The starting design was a 63-residue helical minibinder, set against a mostly helical patch of 50S ribosomal protein L7Ae.

Target sequence: MMMDQSKIYEIIEIASQTGKIRKGVNETTKAIERGIAKIVIAAKNVEPKEIIMHLSPLCEEKNVPYIEVDSKEALGRAAGIKVATSSVAIIDFGQAEEKAKDLINFIKSKKE

Starting binder: GSAEKQAKIREYKGAMARIIERMEGLVDRIEEEGATEELVEKLAKQLRRYDPYRNLIKAVRAQ

A model of the two together, with the target as the first chain:
């Protein structure tokens, strides 16, 4: 099943409005460490890229679904802020829970 | 053996946590001061130190 990035942004937007999210690399990192992150989304166009490079292995260690999107600008807009963000952690999907199941299944299907 | 394996894994996870804490501080500095070559290199160094611990844990578990 192919997942369009617009669906990822929609899930984030709904979770921001009806659930709970964390924005930015350090908030995301803390959410993963605390075991409260349900999914992590990072942007591929972050500079310097080193800012996000620990997220994937940390998510693997903590069994958190991890996916990348192309644009930190689009990620920021989806998170409800006027600025770009390098990453988002969803804590509570809110009304996006059913759509999030599809995304999680997609992420798991890409782990060989 | 299992108690010794778990003690080694805890030690490695402690080291990884300290590396993550250092990386968080470097990200704060980059956001405040900008991404200088020195700060980016310090961050890259912490990334290089982090990854081998994951392999060490895997190796202990496989013994």
């Amino acid at each position: 099943m192919m997942m369009d990035q617009s669906k990822i942004y929609e899930i984030i937007e709904i979770a921001s409005q009806t659930g709970k999210i964390r924005k930015g690399v350090n908030e995301t990192t803390k959410a993963i460490e605390r075991g409260i992150a349900k999914i992590v989304i990072a942007a591929k166009n972050v500079e310097p890229k080193e800012i996000i490079m620990h997220l994937s292995p940390l998510c693997e260690e903590k069994n958190v679904p991890y996916i990348e999107v192309d644009s930190k600008e689009a990620l920021g807009r989806a998170a409800g802020i006027k600025v770009a963000t390098s990453s988002v952690a969803i804590i509570d999907f809110g009304q996006a829970e059913e759509k999030a199941k599809d995304l999680i299944n997609f992420i798991k299907s890409k782990k060989e | 053996g299992s108690a010794e394996k778990q003690a080694k894994i805890r030690e490695y996870k402690g080291a990884m946590a300290r590396i993550i804490e250092r990386m968080e501080g470097l990200v704060d500095r980059i956001e405040e001061e900008g991404a200088t070559e020195e700060l980016v290199e310090k961050l890259a160094k912490q990334l290089r130190r982090y990854d081998p611990y994951r392999n060490l844990i895997k190796a202990v578990r496989a013994q």

All complexes here were modelled, so structures and binding outcomes alike are predictions, not measurements.

On the binder's first helix, Ile20 and Met23 leaned against target His54, while Glu24, Val27 and Asp28 gathered around target Asn26. Binder Ala35, in the loop, and Val40, in the second helix, covered target Pro48. Further along, binder Leu43 and Leu47 lay across target Glu50, Ile51, Met53 and His54. Salt bridges joined binder Lys13 to target Glu61 and binder Arg54 to target Glu60. Each replacement below was made in the incumbent, meaning the best binder up to that point.

## Mutant 1: p.Glu24Met

With p.Glu24Met in place, predicted binding was stronger than for the starting design. Glu24 had rested against target Asn26, Thr29 and Lys30, with its negative charge close to that of target Glu33. Methionine kept those contacts and the backbone hydrogen bond to Asn26, and probably helped by removing the repulsion while still covering the patch. This mutant became the incumbent.

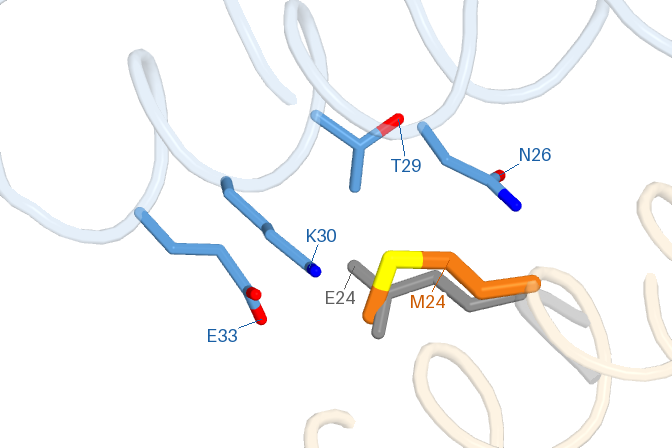
p.Glu24Met, with the old side chain in gray, the new one in orange, and target Asn26, Thr29, Lys30 and Glu33 in blue. These views use one predicted model apiece and draw its polar contacts as dashes; the discussion ignores those that don't recur across predictions.

## Mutant 2: p.Gly14Ala/p.Ile20Leu

On this prediction, p.Gly14Ala/p.Ile20Leu made no real difference to binding. Position 14 had no consistent contact with the target as either residue. Leu20 still met target His54 and also reached Glu33 and Leu58, but the wider reach brought the pair no net gain. Neither replacement was kept.

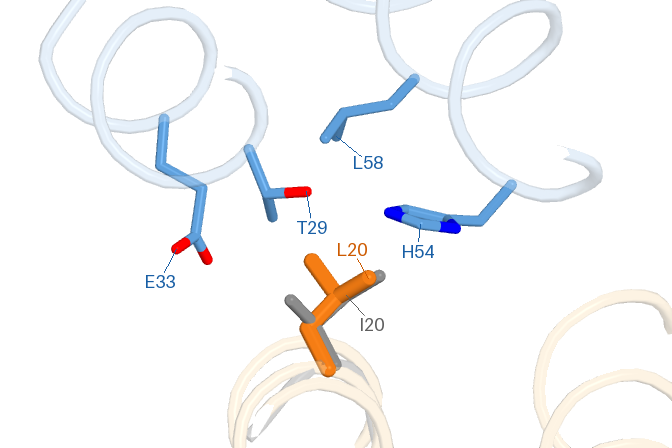
p.Ile20Leu beside target Thr29, Glu33, His54 and Leu58.

## Mutant 3: p.Met24Gln

With p.Met24Gln installed, the design was predicted to be an inferior binder. Glutamine added a hydrogen bond to the backbone of target Asn26 but lost touch with Lys30. An amide has to shed water to enter an interface, and the new bond may not have repaid both that cost and the lost packing. Met24 stayed.

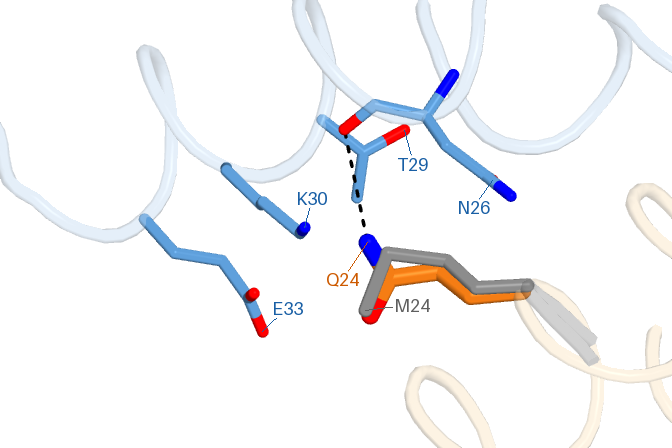
p.Met24Gln among target Asn26, Thr29, Lys30 and Glu33.

## Mutant 4: p.Leu43Asn

When p.Leu43Asn was assessed, the modelled binder underperformed the incumbent. Leucine had nestled against target Glu50 and Ile51, whereas asparagine offered only a hydrogen bond to the Glu50 backbone. Binder Leu47 also lost Glu50, and at target Glu61 the binder's Lys13 salt bridge gave way to a contact from Met16. Lost hydrophobic packing was the likely cause, and Leu43 was retained.

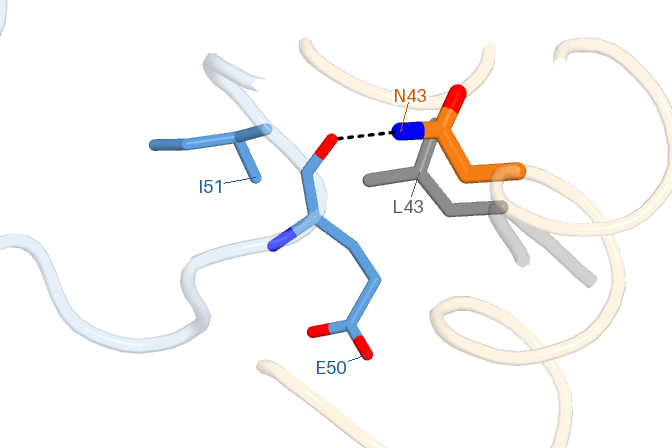
p.Leu43Asn next to target Glu50 and Ile51.

## Mutant 5: p.Ala35Asp/p.Val40Met

Versus the incumbent, p.Ala35Asp/p.Val40Met was predicted to bind far worse. Both original residues had touched target Pro48, and Val40 also met Glu50. The mutant could not be placed reliably on the target, leaving no new contacts to interpret. A charge at 35 or extra length at 40 might have been responsible, but the two could not be separated. Both were dropped.

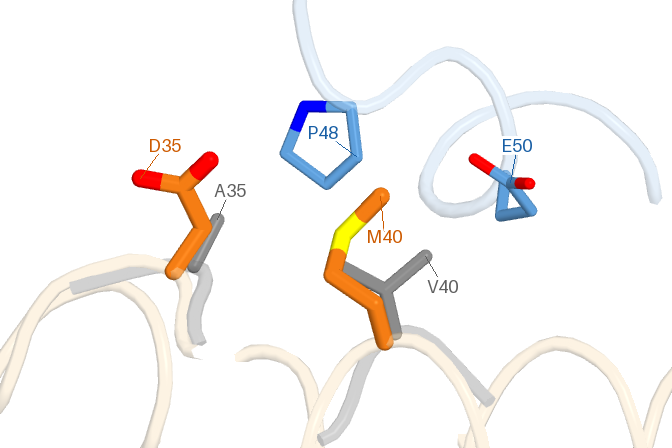
p.Ala35Asp/p.Val40Met with target Pro48 and Glu50.

## Mutant 6: p.Val27Ile/p.Ile57Leu

With p.Val27Ile/p.Ile57Leu in place, computed binding was stronger than for the incumbent. Ile27 met target Asn26 and Ile51 as valine had, perhaps fitting more snugly with its extra carbon. Leu57 just grazed target Glu61, where isoleucine had made no lasting contact. The gain came although binder Lys13 lost its salt bridge and Val40 its contact with target Glu50. Neither replacement could be credited alone, and both were carried forward.

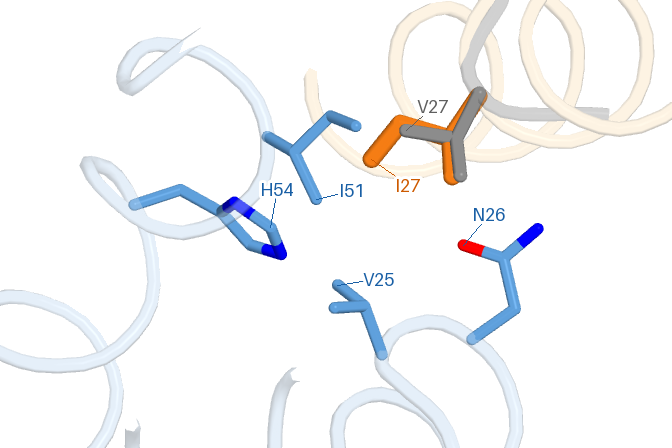
p.Val27Ile among target Val25, Asn26, Ile51 and His54.

## Mutant 7: p.Ile27Leu/p.Asp28Pro

On this prediction, p.Ile27Leu/p.Asp28Pro made binding much weaker. Leu27 left target Ile51 for Val25, Thr29 and His54 while staying on Asn26, and Pro28 touched Asn26 without aspartate's hydrogen bond. Binder Met24 also lost its hold on Asn26, and Ile20 shifted off target His54. Proline lacks the backbone amide hydrogen that a helix uses, so it plausibly distorted the first helix, though leucine may have contributed. The incumbent stood.

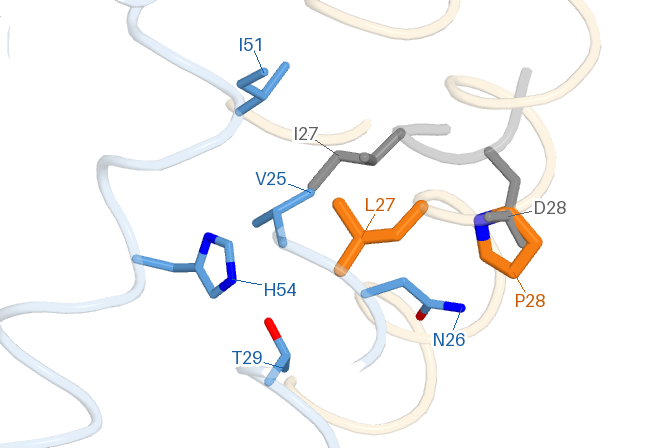
p.Ile27Leu/p.Asp28Pro facing target Val25, Asn26, Thr29, Ile51 and His54.

## Mutant 8: p.Tyr50Val

With p.Tyr50Val installed, the design was expected to be a poorer binder. Both side chains lay against target Pro57, so the contacts alone did not explain the loss. The much smaller valine may simply have covered less surface. Tyr50 remained.

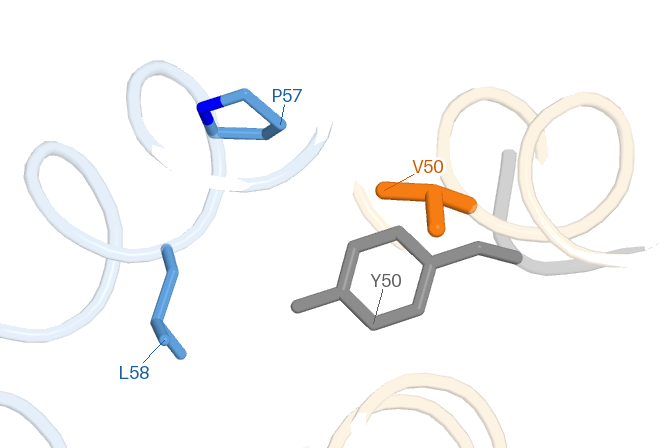
p.Tyr50Val near target Pro57 and Leu58.

## Mutant 9: p.Ile27Phe

On assessment, p.Ile27Phe fell short of the incumbent in predicted binding. Phenylalanine kept target Asn26 and Ile51 and added Val25 and His54. Touching more residues need not mean fitting better, and the rigid ring was perhaps too bulky for this space. Ile27 was retained.

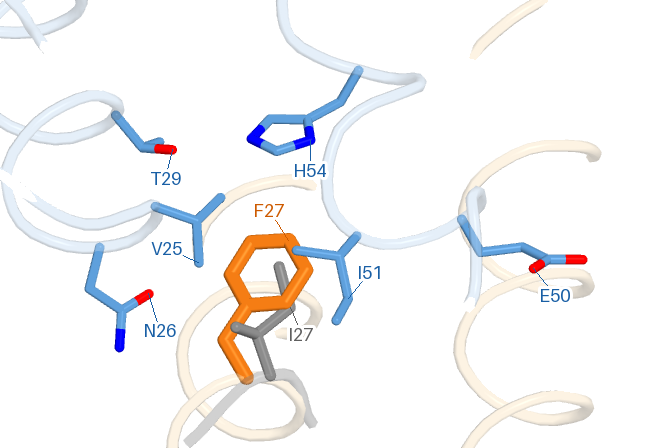
p.Ile27Phe with target residues including Val25, Asn26, Ile51 and His54.

## Mutant 10: p.Val40Trp

Versus the incumbent, p.Val40Trp bound far worse in the model. Tryptophan preserved valine's contact with target Pro48 and also pressed against Glu50, forming a hydrogen bond to it. Those contacts looked favorable, so the likelier problem was size, with the large indole hindering close seating of the second helix. Val40 stayed.

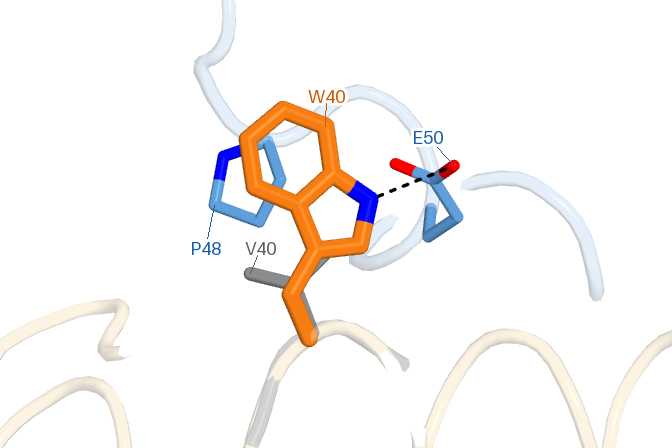
p.Val40Trp beside target Pro48 and Glu50.

## Mutant 11: p.Tyr50Ile

With p.Tyr50Ile in place, predicted binding was about the same as for the incumbent. Isoleucine held on to target Pro57 and reached His54, while binder Leu47 lost target Glu50. An aromatic ring thus seemed dispensable, and the slightly longer reach may explain why isoleucine sufficed where valine had not. The incumbent kept Tyr50.

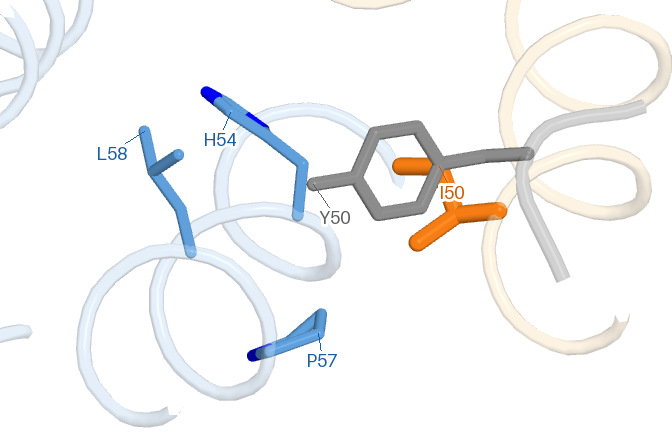
p.Tyr50Ile alongside target His54, Pro57 and Leu58.

## Mutant 12: p.Met23Ile

On this prediction, p.Met23Ile made binding stronger. Both residues sat against target His54, so no new partner accounted for the gain. Isoleucine is branched and has fewer rotatable bonds, and it may have given the histidine ring a firmer nonpolar surface at less cost in flexibility. This mutant became the incumbent.

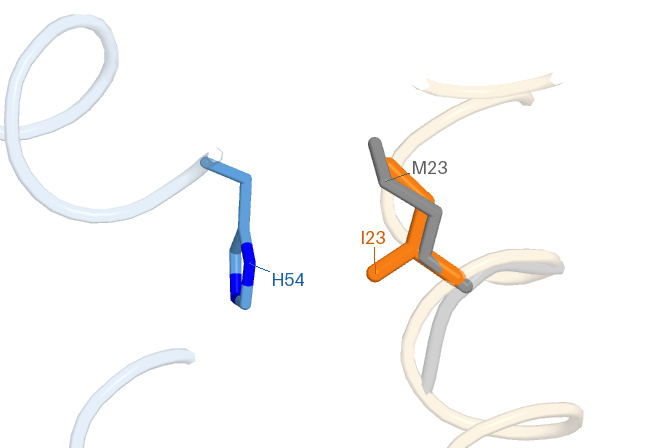
p.Met23Ile against target His54.

## Mutant 13: p.Leu43Arg

With p.Leu43Arg installed, the design was predicted to be a far inferior binder. Arginine still lay against target Glu50 and Ile51, and it formed hydrogen bonds to their backbones and to His54. However, binder Ile27 lost Ile51 and binder Leu47 lost Glu50. Burying a long, charged side chain and unsettling its neighbors probably outweighed the new bonds. Leu43 remained.

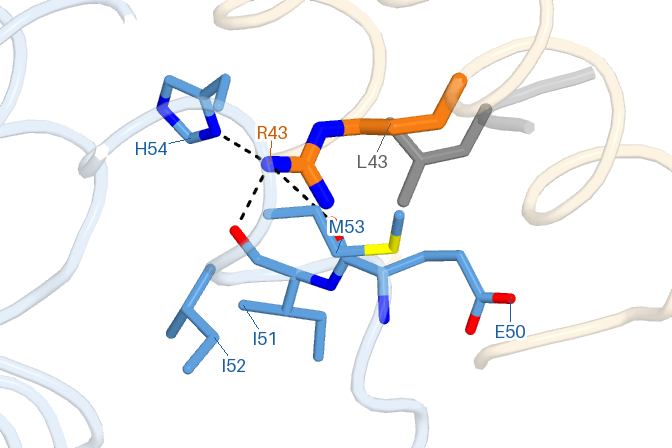
p.Leu43Arg with the target stretch from Glu50 to His54.

## Mutant 14: p.Ile23His

When p.Ile23His was assessed, the modelled binder underperformed the incumbent by a wide margin. Histidine stayed against target His54 and added a hydrogen bond to the backbone of target Glu50. Its flat, polar ring presumably suited this spot less well than a nonpolar chain did. Ile23 was kept.

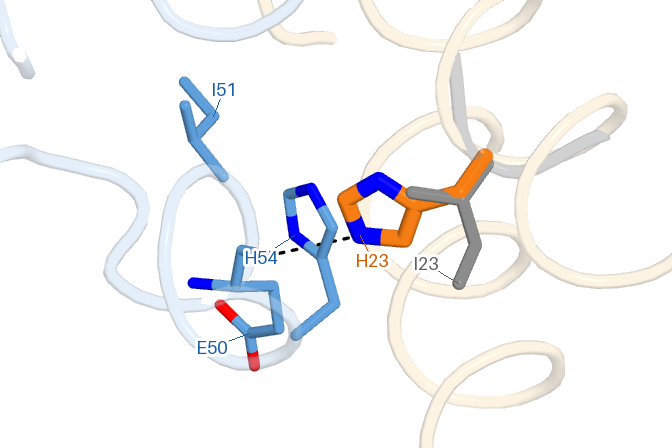
p.Ile23His near target Glu50, Ile51 and His54.

## Mutant 15: p.Ile20Asn

Versus the incumbent, p.Ile20Asn was computed to bind far worse. Asparagine gave up target His54 for Glu33 and Leu58, with a hydrogen bond to Glu33, while binder Tyr50 picked up a His54 contact. Leu20 had earlier reached the same residues without leaving His54 and had been tolerated, which suggested that nonpolar cover of His54 from this position mattered. Ile20 stayed.

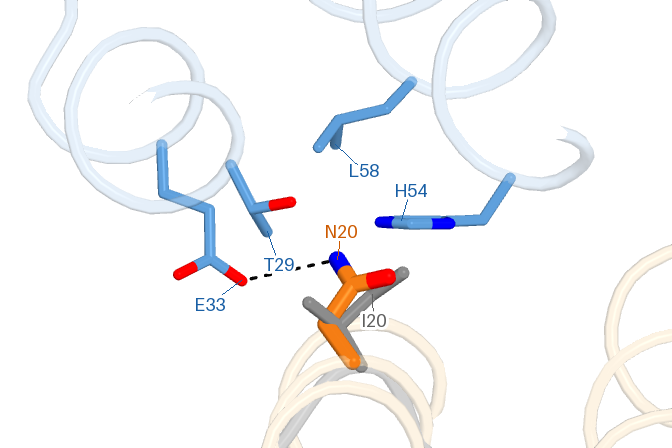
p.Ile20Asn among target Thr29, Glu33, His54 and Leu58.

## Mutant 16: p.Ala35Ile

With p.Ala35Ile in place, expected binding roughly matched the incumbent's. Isoleucine touched target Pro48 just as alanine had, and binder Ile20 gained a contact with target Leu58. The loop appeared to have room for a larger nonpolar residue without profiting from it, and Ala35 was retained.

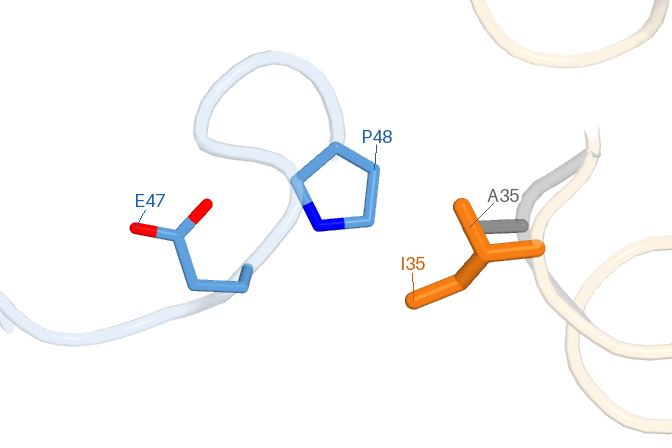
p.Ala35Ile next to target Glu47 and Pro48.

## The resulting design

The best design overall was mutant 12, which carried p.Met23Ile/p.Glu24Met/p.Val27Ile/p.Ile57Leu relative to the start. It was predicted to bind far better than the starting design, and its interface was modelled with confidence.

Final binder: GSAEKQAKIREYKGAMARIIERIMGLIDRIEEEGATEELVEKLAKQLRRYDPYRNLLKAVRAQ

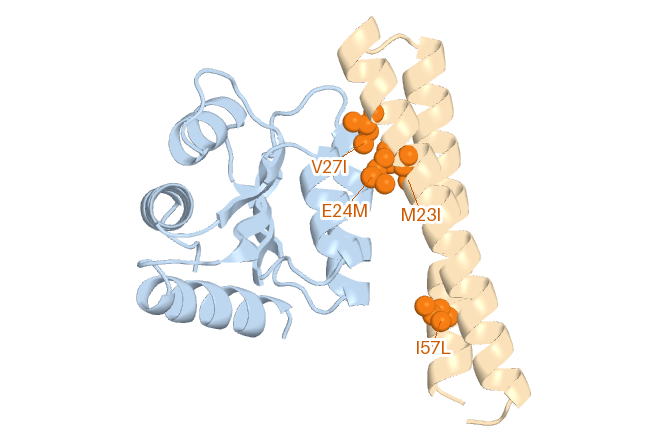
The whole final complex, with the target in pale blue, the binder in pale orange, and side chains that differ from the start as orange spheres.

For this face of L7Ae, the predictions favored medium-sized nonpolar side chains around target His54 and Ile51: isoleucine at binder positions 20, 23 and 27, and leucine at 43. Leucine also appeared acceptable at 20, and the gain with Ile27 was seen only together with Leu57. At position 24, beside target Glu33, methionine was preferred to both glutamate and glutamine. Over target Pro48, the models favored a compact valine at 40 and accepted alanine or isoleucine at 35. Against target Pro57, tyrosine or isoleucine at 50 served better than valine.

The final model also had binder Leu47 across target Glu50, Met53 and His54, and binder Asp28 hydrogen-bonded to target Asn26. Salt bridges ran from binder Arg54 and Lys58 to target Glu60, and from binder Arg61 to target Glu61. None of these positions was varied on its own, so their individual worth remained untested.

The predictions argued against polar or charged residues at 20, 23 and 43, large aromatic rings at 27 and 40, and probably proline in the first helix. Every replacement that added a hydrogen bond to the target came with weaker predicted binding, so in this series the models favored a close nonpolar fit over extra polar contacts.